Engineer: The target is an HxlR family transcriptional regulator from Euryarchaeota: MKNHCKDACLCPITGIIDVVAKKWSVCIVSLLGSYECMRFNEIKRELTGISPKSLSDRLRELHREGLIHKKVYAEVPLRVEYSLTEDGRCLFEALKPLMEWVTERRSTT

The starting nanobody, numbered sequentially along its chain, is: QVQLVETGGGLVQPGGSLRLSCTASGFIDDFDYMTWYRQAPGKQRELVAVIFLDTGDANYTDSVRGRFTISRDNTKNMVYLQMNSLKPEDTAVYYCNVDDNESWGQGTQVTVSS

Backbone model:
Amino acid sequence: MKNHCKDACLCPITGIIDVVAKKWSVCIVSLLGSYECMRFNEIKRELTGISPKSLSDRLRELHREGLIHKKVYAEVPLRVEYSLTEDGRCLFEALKPLMEWVTERRSTT
Amino acid sequence: QVQLVETGGGLVQPGGSLRLSCTASGFIDDFDYMTWYRQAPGKQRELVAVIFLDTGDANYTDSVRGRFTISRDNTKNMVYLQMNSLKPEDTAVYYCNVDDNESWGQGTQVTVSS
């Protein structure tokens, strides 16, 4: 018998964590948790420095994972809105302790 | 402000085909989606087609589904509307747009008549 790996700290290294751990993904989820729904250009405006390509990629990834809704309203001009799903709302709540920790860490400066 | 230029309209017989082209100021990659609308005389402007620029996913109003195809060409920074099996009820001024932008180009006239 070989020694057991006594202290393996398992981190989910694939799947949803790959999406959630990205900087812009957390920011997007936090924005959508703070507002009921947002359009693409509103999100882009709030996330100073994000490229349109990066925003599009992140929104697609979040949508694929079932964390956001993409709602299309057949208006003229066409309106597309993004909002959190129930699962995305759960993620938003799970992120709050992290955001609080980050906020308190900055306030000690 | 986004400037939009539509081209490719003309007079065609029923059953004919036309390809419309749309250019927008700036780069096509700066937008989430691009759309085509049409406005017949005395009617309100209506949505015809949408393409989501990151995925290429497209959707169409029921009256044109199967006859019209929206597409993009990133190398030319253009979006197209291929219109096949044209009918007299397709006669309208066609407009393209990007995202929820509220300004419009001059449009391009499509006339389908025998």
């Amino acid at each position: 018998m070989k020694n057991h790996c006594k202290d393996a700290c398992l981190c989910p290294i694939t799947g949803i964590i790959d999406v959630v751990a990205k900087k812009w993904s957390v920011c997007i989820v936090s924005l959508l948790g703070s507002y009921e729904c947002m359009r693409f250009n509103e999100i882009k405006r709030e996330l100073t420095g994000i490229s349109p390509k990066s925003l599009s990629d992140r929104l697609r990834e979040l949508h694929r994972e079932g964390l956001i809704h993409k709602k299309v309203y057949a208006e003229v001009p066409l309106r597309v809105e993004y909002s959190l799903t129930e699962d995305g709302r759960c993620l938003f709540e799970a992120l709050k302790p992290l955001m609080e920790w980050v906020t308190e860490r900055r306030s000690t400066t | 402000q986004v400037q939009l230029v539509e081209t490719g309209g003309g007079l065609v017989q029923p059953g004919g085909s036309l390809r419309l082209s749309c250019t927008a100021s700036g780069f096509i990659d700066d937008f989430d989606y691009m759309t085509w609308y049409r406005q017949a005389p005395g009617k309100q402007r209506e949505l015809v087609a949408v393409i989501f620029l990151d995925t290429g996913d497209a959707n169409y109003t029921d009256s044109v589904r199967g006859r019209f195809t929206i597409s993009r060409d990133n190398t030319k920074n253009m979006v197209y509307l291929q219109m096949n099996s044209l009918k007299p009820e397709d006669t309208a001024v066609y407009y393209c747009n990007v995202d929820d932008n509220e300004s419009w180009g001059q449009g391009t006239q499509v006339t389908v008549s025998s």

Analyst: None of these binders has been made or tested, so all structures and binding effects are predictions.

Engineer: What does D100W/N101I in the binder's CDR3 do?

Analyst: Predicted affinity decreases sharply. Binder D100 loses its salt bridge to target R39, and the tryptophan lies against target F40 and P52 in a shifted pose. I101 finds no steady partner, and binder D32 leaves F40. Neither mutation can be blamed alone.

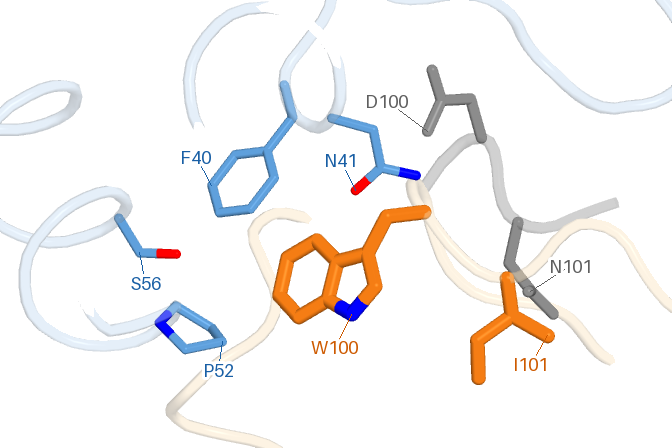
D100W/N101I near target F40, N41, P52 and S56, with the old binder overlaid on the new pose; old side chains are gray, new ones orange and target residues blue. Throughout, dashed lines are the polar contacts of just the one model drawn; the text follows the consensus of the predictions, so the two can differ.

Engineer: And N101Y on its own?

Analyst: The modelled interaction gets much weaker. Binder N101 only grazes target P77, yet with tyrosine there the nanobody has no reliable placement. The ring may be too bulky, but the contacts don't settle that.

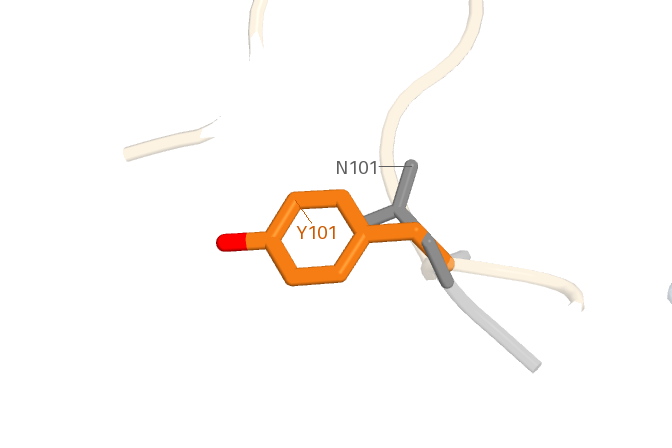
N101Y overlaid on the earlier pose, with no target residue close enough to draw.

Engineer: What about Y33E/D54N?

Analyst: Computed binding goes far down. In the starting binder, Y33 of CDR1 rests on target L78 and V80 and hydrogen-bonds to the L78 backbone, while D54 of CDR2 bonds to target S56 and pairs with R60. The mutant gives up both the ring and the charge facing R60, and its pose is uncertain.

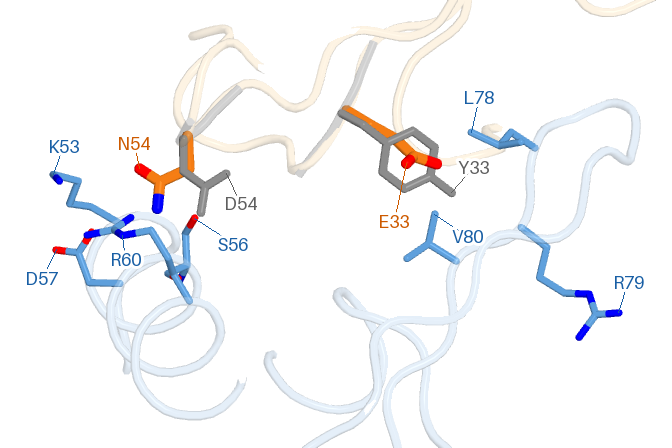
Y33E/D54N overlaid on the earlier pose, with target K53, S56, D57, R60, L78, R79 and V80.

Engineer: How does D99L in CDR3 fare?

Analyst: It is computed to be strongly unfavorable. The aspartate hardly reaches the target, whereas leucine meets target F40 and V80. However, binder F52 moves from V80 to target V72, and binder D54 loses its salt bridge. The new hydrophobic contact seems to displace better ones.

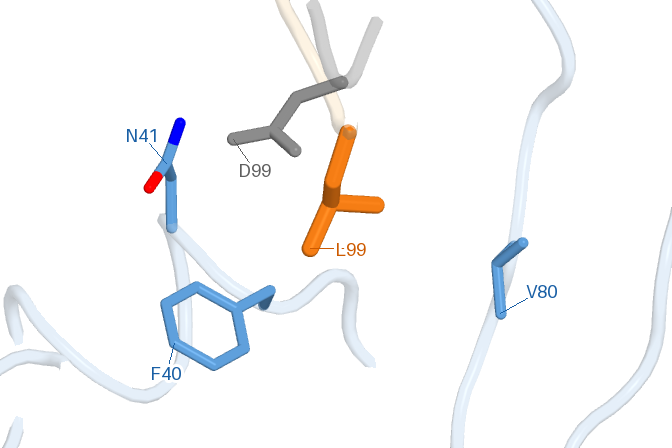
D99L with target F40, N41 and V80.

Engineer: What happens with F52L/N101T?

Analyst: This mutant is expected to be a far weaker binder. F52 in CDR2 normally lies against target K70 and V80, and leucine may not cover that surface. With two mutations and no dependable pose, the cause stays open.

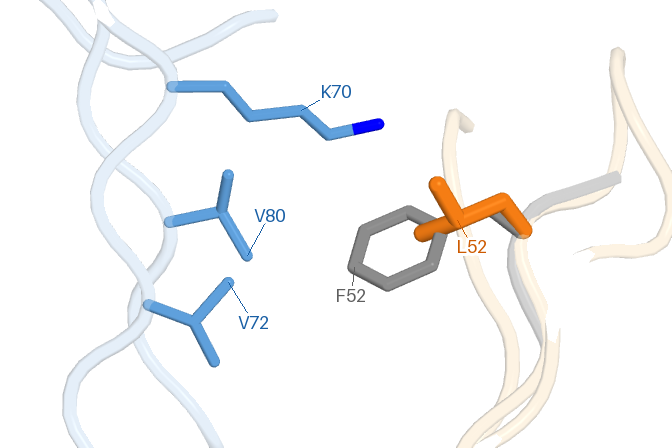
F52L overlaid on the earlier pose, with target K70, V72 and V80.

Engineer: And D54W/N101S?

Analyst: Predicted affinity increases, making this the best design so far, and both mutations carry forward. Binder position 54 trades its hydrogen bond and salt bridge for packing against target F40, P52 and S56, a largely nonpolar patch that plausibly suits an indole. S101 only brushes target P77, as asparagine does. Binder D29 takes over P52 from D30, which now pairs with target K44, and binder Y33 adds a hydrogen bond to the target V80 backbone. The two mutations' contributions aren't separated.

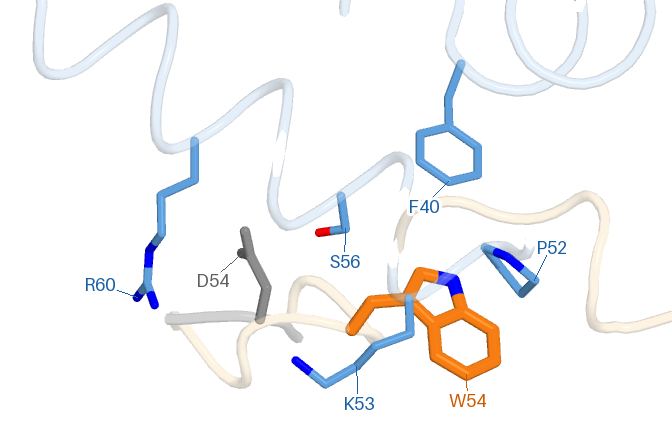
D54W with target F40, P52, K53, S56 and R60.

Engineer: What does D29I/D30Y in CDR1 do to that design?

Analyst: Computed binding goes down. Binder I29 scarcely reaches target P52. Y30 covers it instead, but holds target K44 through a backbone hydrogen bond in place of the salt bridge. Binder W54 also loses target F40, and binder D57 loses its pairing with target R60. The lost charge pairs may outweigh the gains.

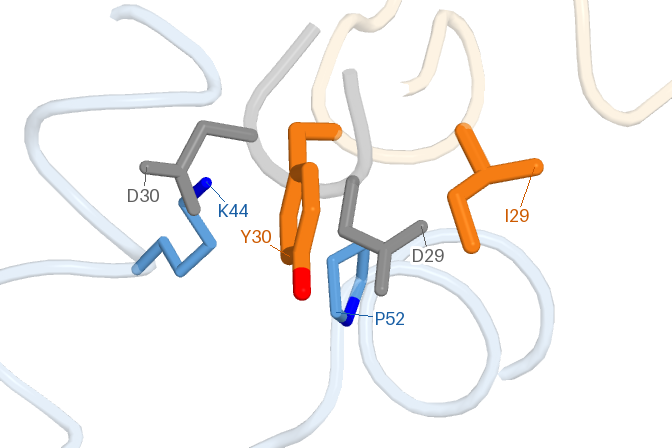
D29I/D30Y with target K44 and P52, the old binder overlaid on the new pose.

Engineer: How about D32W in the same loop?

Analyst: The modelled interaction becomes much weaker. Binder D32 touches target F40 and hydrogen-bonds to Y82. Tryptophan contacts both, plus S56, but drops that bond. Nearby, binder D29 loses its packing, D30 its salt bridge and Y33 its newer hydrogen bond, suggesting that the bulk disturbs CDR1.

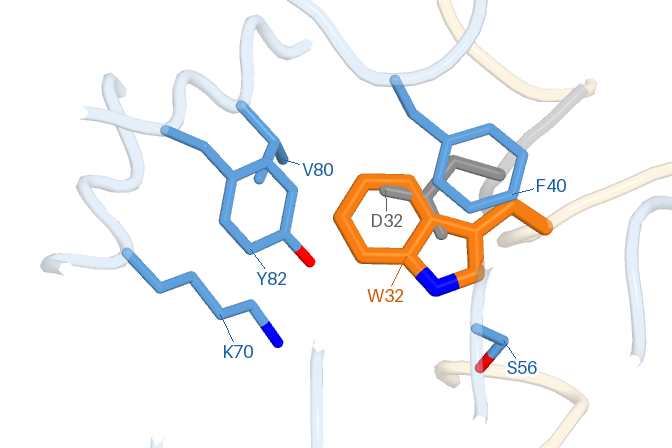
D32W with target F40, S56, K70, V80 and Y82.

Engineer: What about W54V?

Analyst: Predicted affinity decreases. Valine touches target S56 and R60 but misses F40 and P52, and binder D57 loses its salt bridge. Being hydrophobic is apparently not enough here; the reach of tryptophan seems to matter.

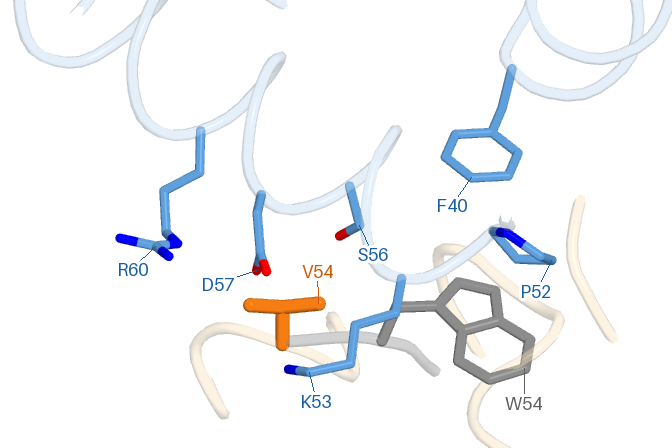
W54V with target F40, P52, K53, S56, D57 and R60.

Engineer: How does D100M fare?

Analyst: Computed binding goes up, and M100 joins the best design so far. The salt bridge to target R39 gives way to packing against target R79, whose long aliphatic stretch can suit a flexible methionine. In the binder framework, L47 gains target A74 and L78, although binder T35 leaves L78 and W104 leaves target P77.

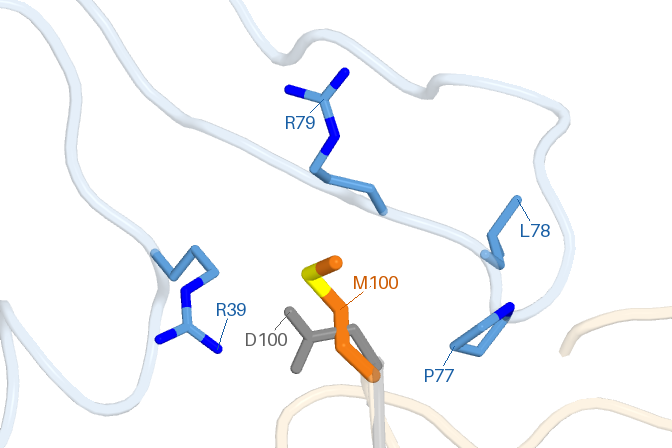
D100M with target R39, P77, L78 and R79.

Engineer: And D30Y alone, on this background?

Analyst: It is computed to be unfavorable. Tyrosine rests on target N41, sacrificing the salt bridge to K44, and binder E102 slips off target P77. Both Y30 mutants lose the K44 charge pair, which argues for an acid here.

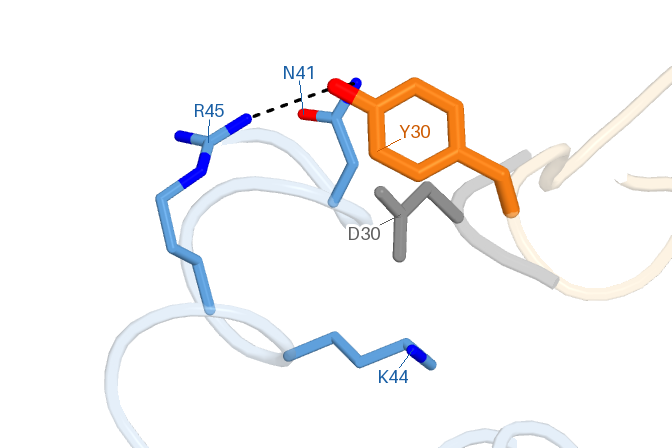
D30Y with target N41, K44 and R45.

Engineer: What happens with Y33V/E102F?

Analyst: Predicted affinity falls steeply. Valine cannot reproduce the hydrogen bonds from binder Y33 to the target L78 and V80 backbone, and phenylalanine replaces the CDR3 glutamate lying on target P77. No trustworthy pose emerges to show which matters more.

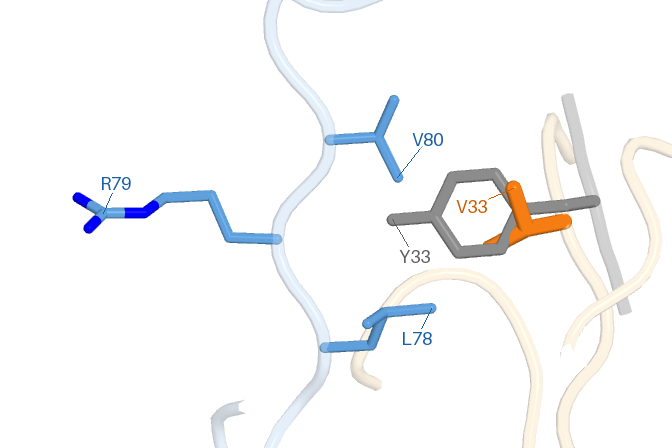
Y33V with target L78, R79 and V80.

Engineer: And Y33E by itself?

Analyst: That is expected to be a much weaker binder, with no well-defined pose. Glutamate removes the ring and would put a negative charge beside nonpolar target L78 and V80, with no hydroxyl to donate to their backbone.

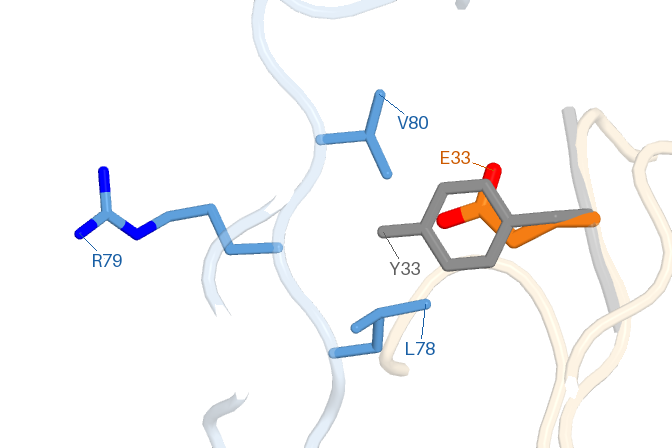
Y33E overlaid on the earlier pose, with target L78, R79 and V80.

Engineer: What does Y33I do?

Analyst: Computed binding drops a long way. Isoleucine keeps the packing against target L78 and V80 but loses the backbone hydrogen bonds, and binder D30 separates from target K44. This suggests that hydrophobic contact alone cannot replace tyrosine's ring and hydroxyl.

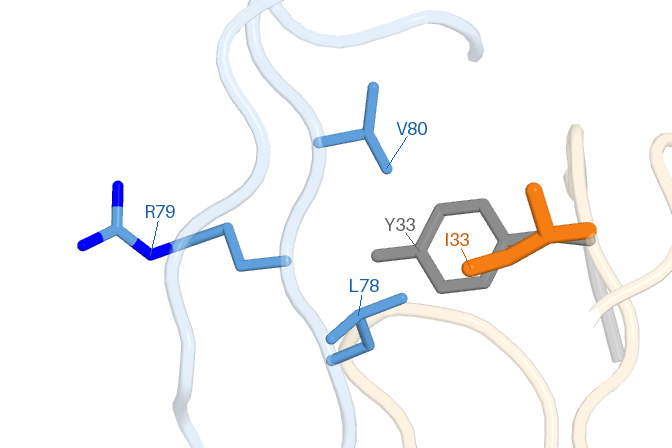
Y33I with target L78, R79 and V80.

Engineer: How about M100E?

Analyst: The modelled interaction gets far weaker. Glutamate restores the salt bridge to target R39 but gives up R79, and binder L47 comes off target A74 and L78. Both acids at position 100 pair with R39 and both trail methionine, so that pairing may hold the binder in a poorer arrangement.

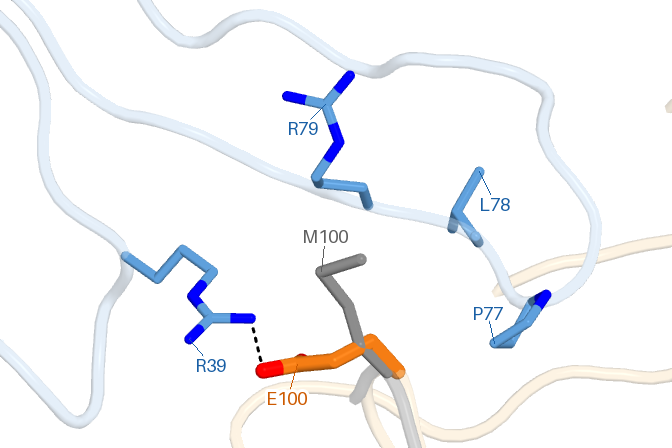
M100E with target R39, P77, L78 and R79.

Engineer: And D32L/F52L?

Analyst: The pair is computed to be highly unfavorable. Leucine at binder position 32 cannot hydrogen-bond to target Y82, and at 52 it removes the ring lying on target K70 and V80. The mutant cannot be placed with confidence, and either loss could be responsible.

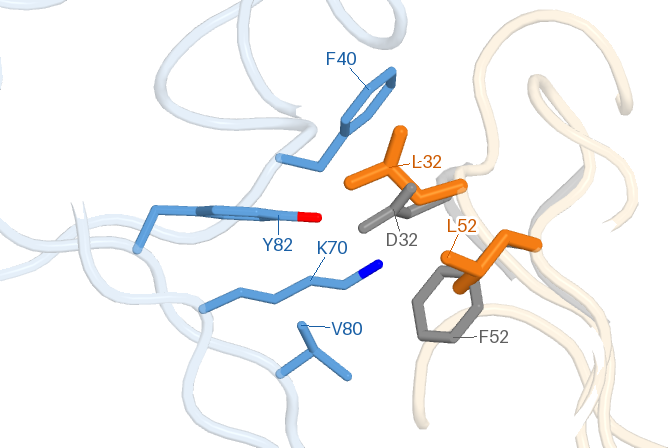
D32L/F52L overlaid on the earlier pose, with target F40, K70, V80 and Y82.

Engineer: Which design is best overall?

Analyst: The one carrying D54W/D100M/N101S, which has a confidently predicted interface and is expected to be a much stronger binder than the start: QVQLVETGGGLVQPGGSLRLSCTASGFIDDFDYMTWYRQAPGKQRELVAVIFLWTGDANYTDSVRGRFTISRDNTKNMVYLQMNSLKPEDTAVYYCNVDMSESWGQGTQVTVSS

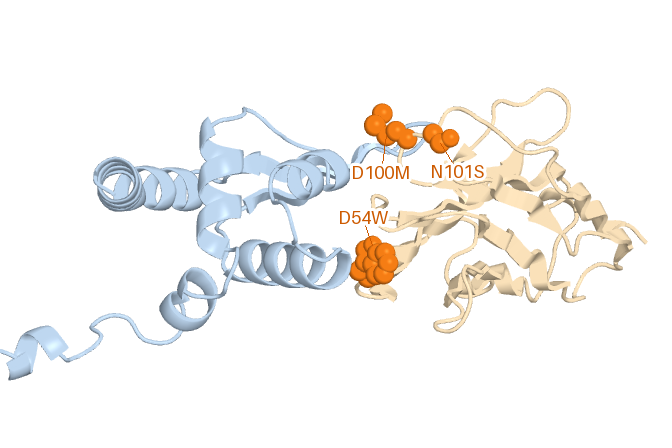
The whole final complex, target pale blue and binder pale orange, with the D54W/D100M/N101S side chains as orange spheres.

Engineer: What does this target want from a binder?

Analyst: The predictions favor a close fit along target residues A74 to V80. Binder Y33 supplies both packing and backbone hydrogen bonds there, with framework Y37, R45, L47 and W104 alongside, though those framework positions are never varied. Methionine is preferred at binder position 100, against target R79, and tryptophan at 54, across target F40, P52 and S56. Acids are favored at binder positions 30 and 32, facing target K44 and Y82. Binder F52 looks worth keeping, although it only changes alongside other mutations, and the separate value of S101 is unknown.

The predictions argue against replacing binder Y33, placing large rings at 32 or 101, putting leucine at 99, or returning an acid to 100. A new contact seems to help only when it is worth more than the contacts it displaces.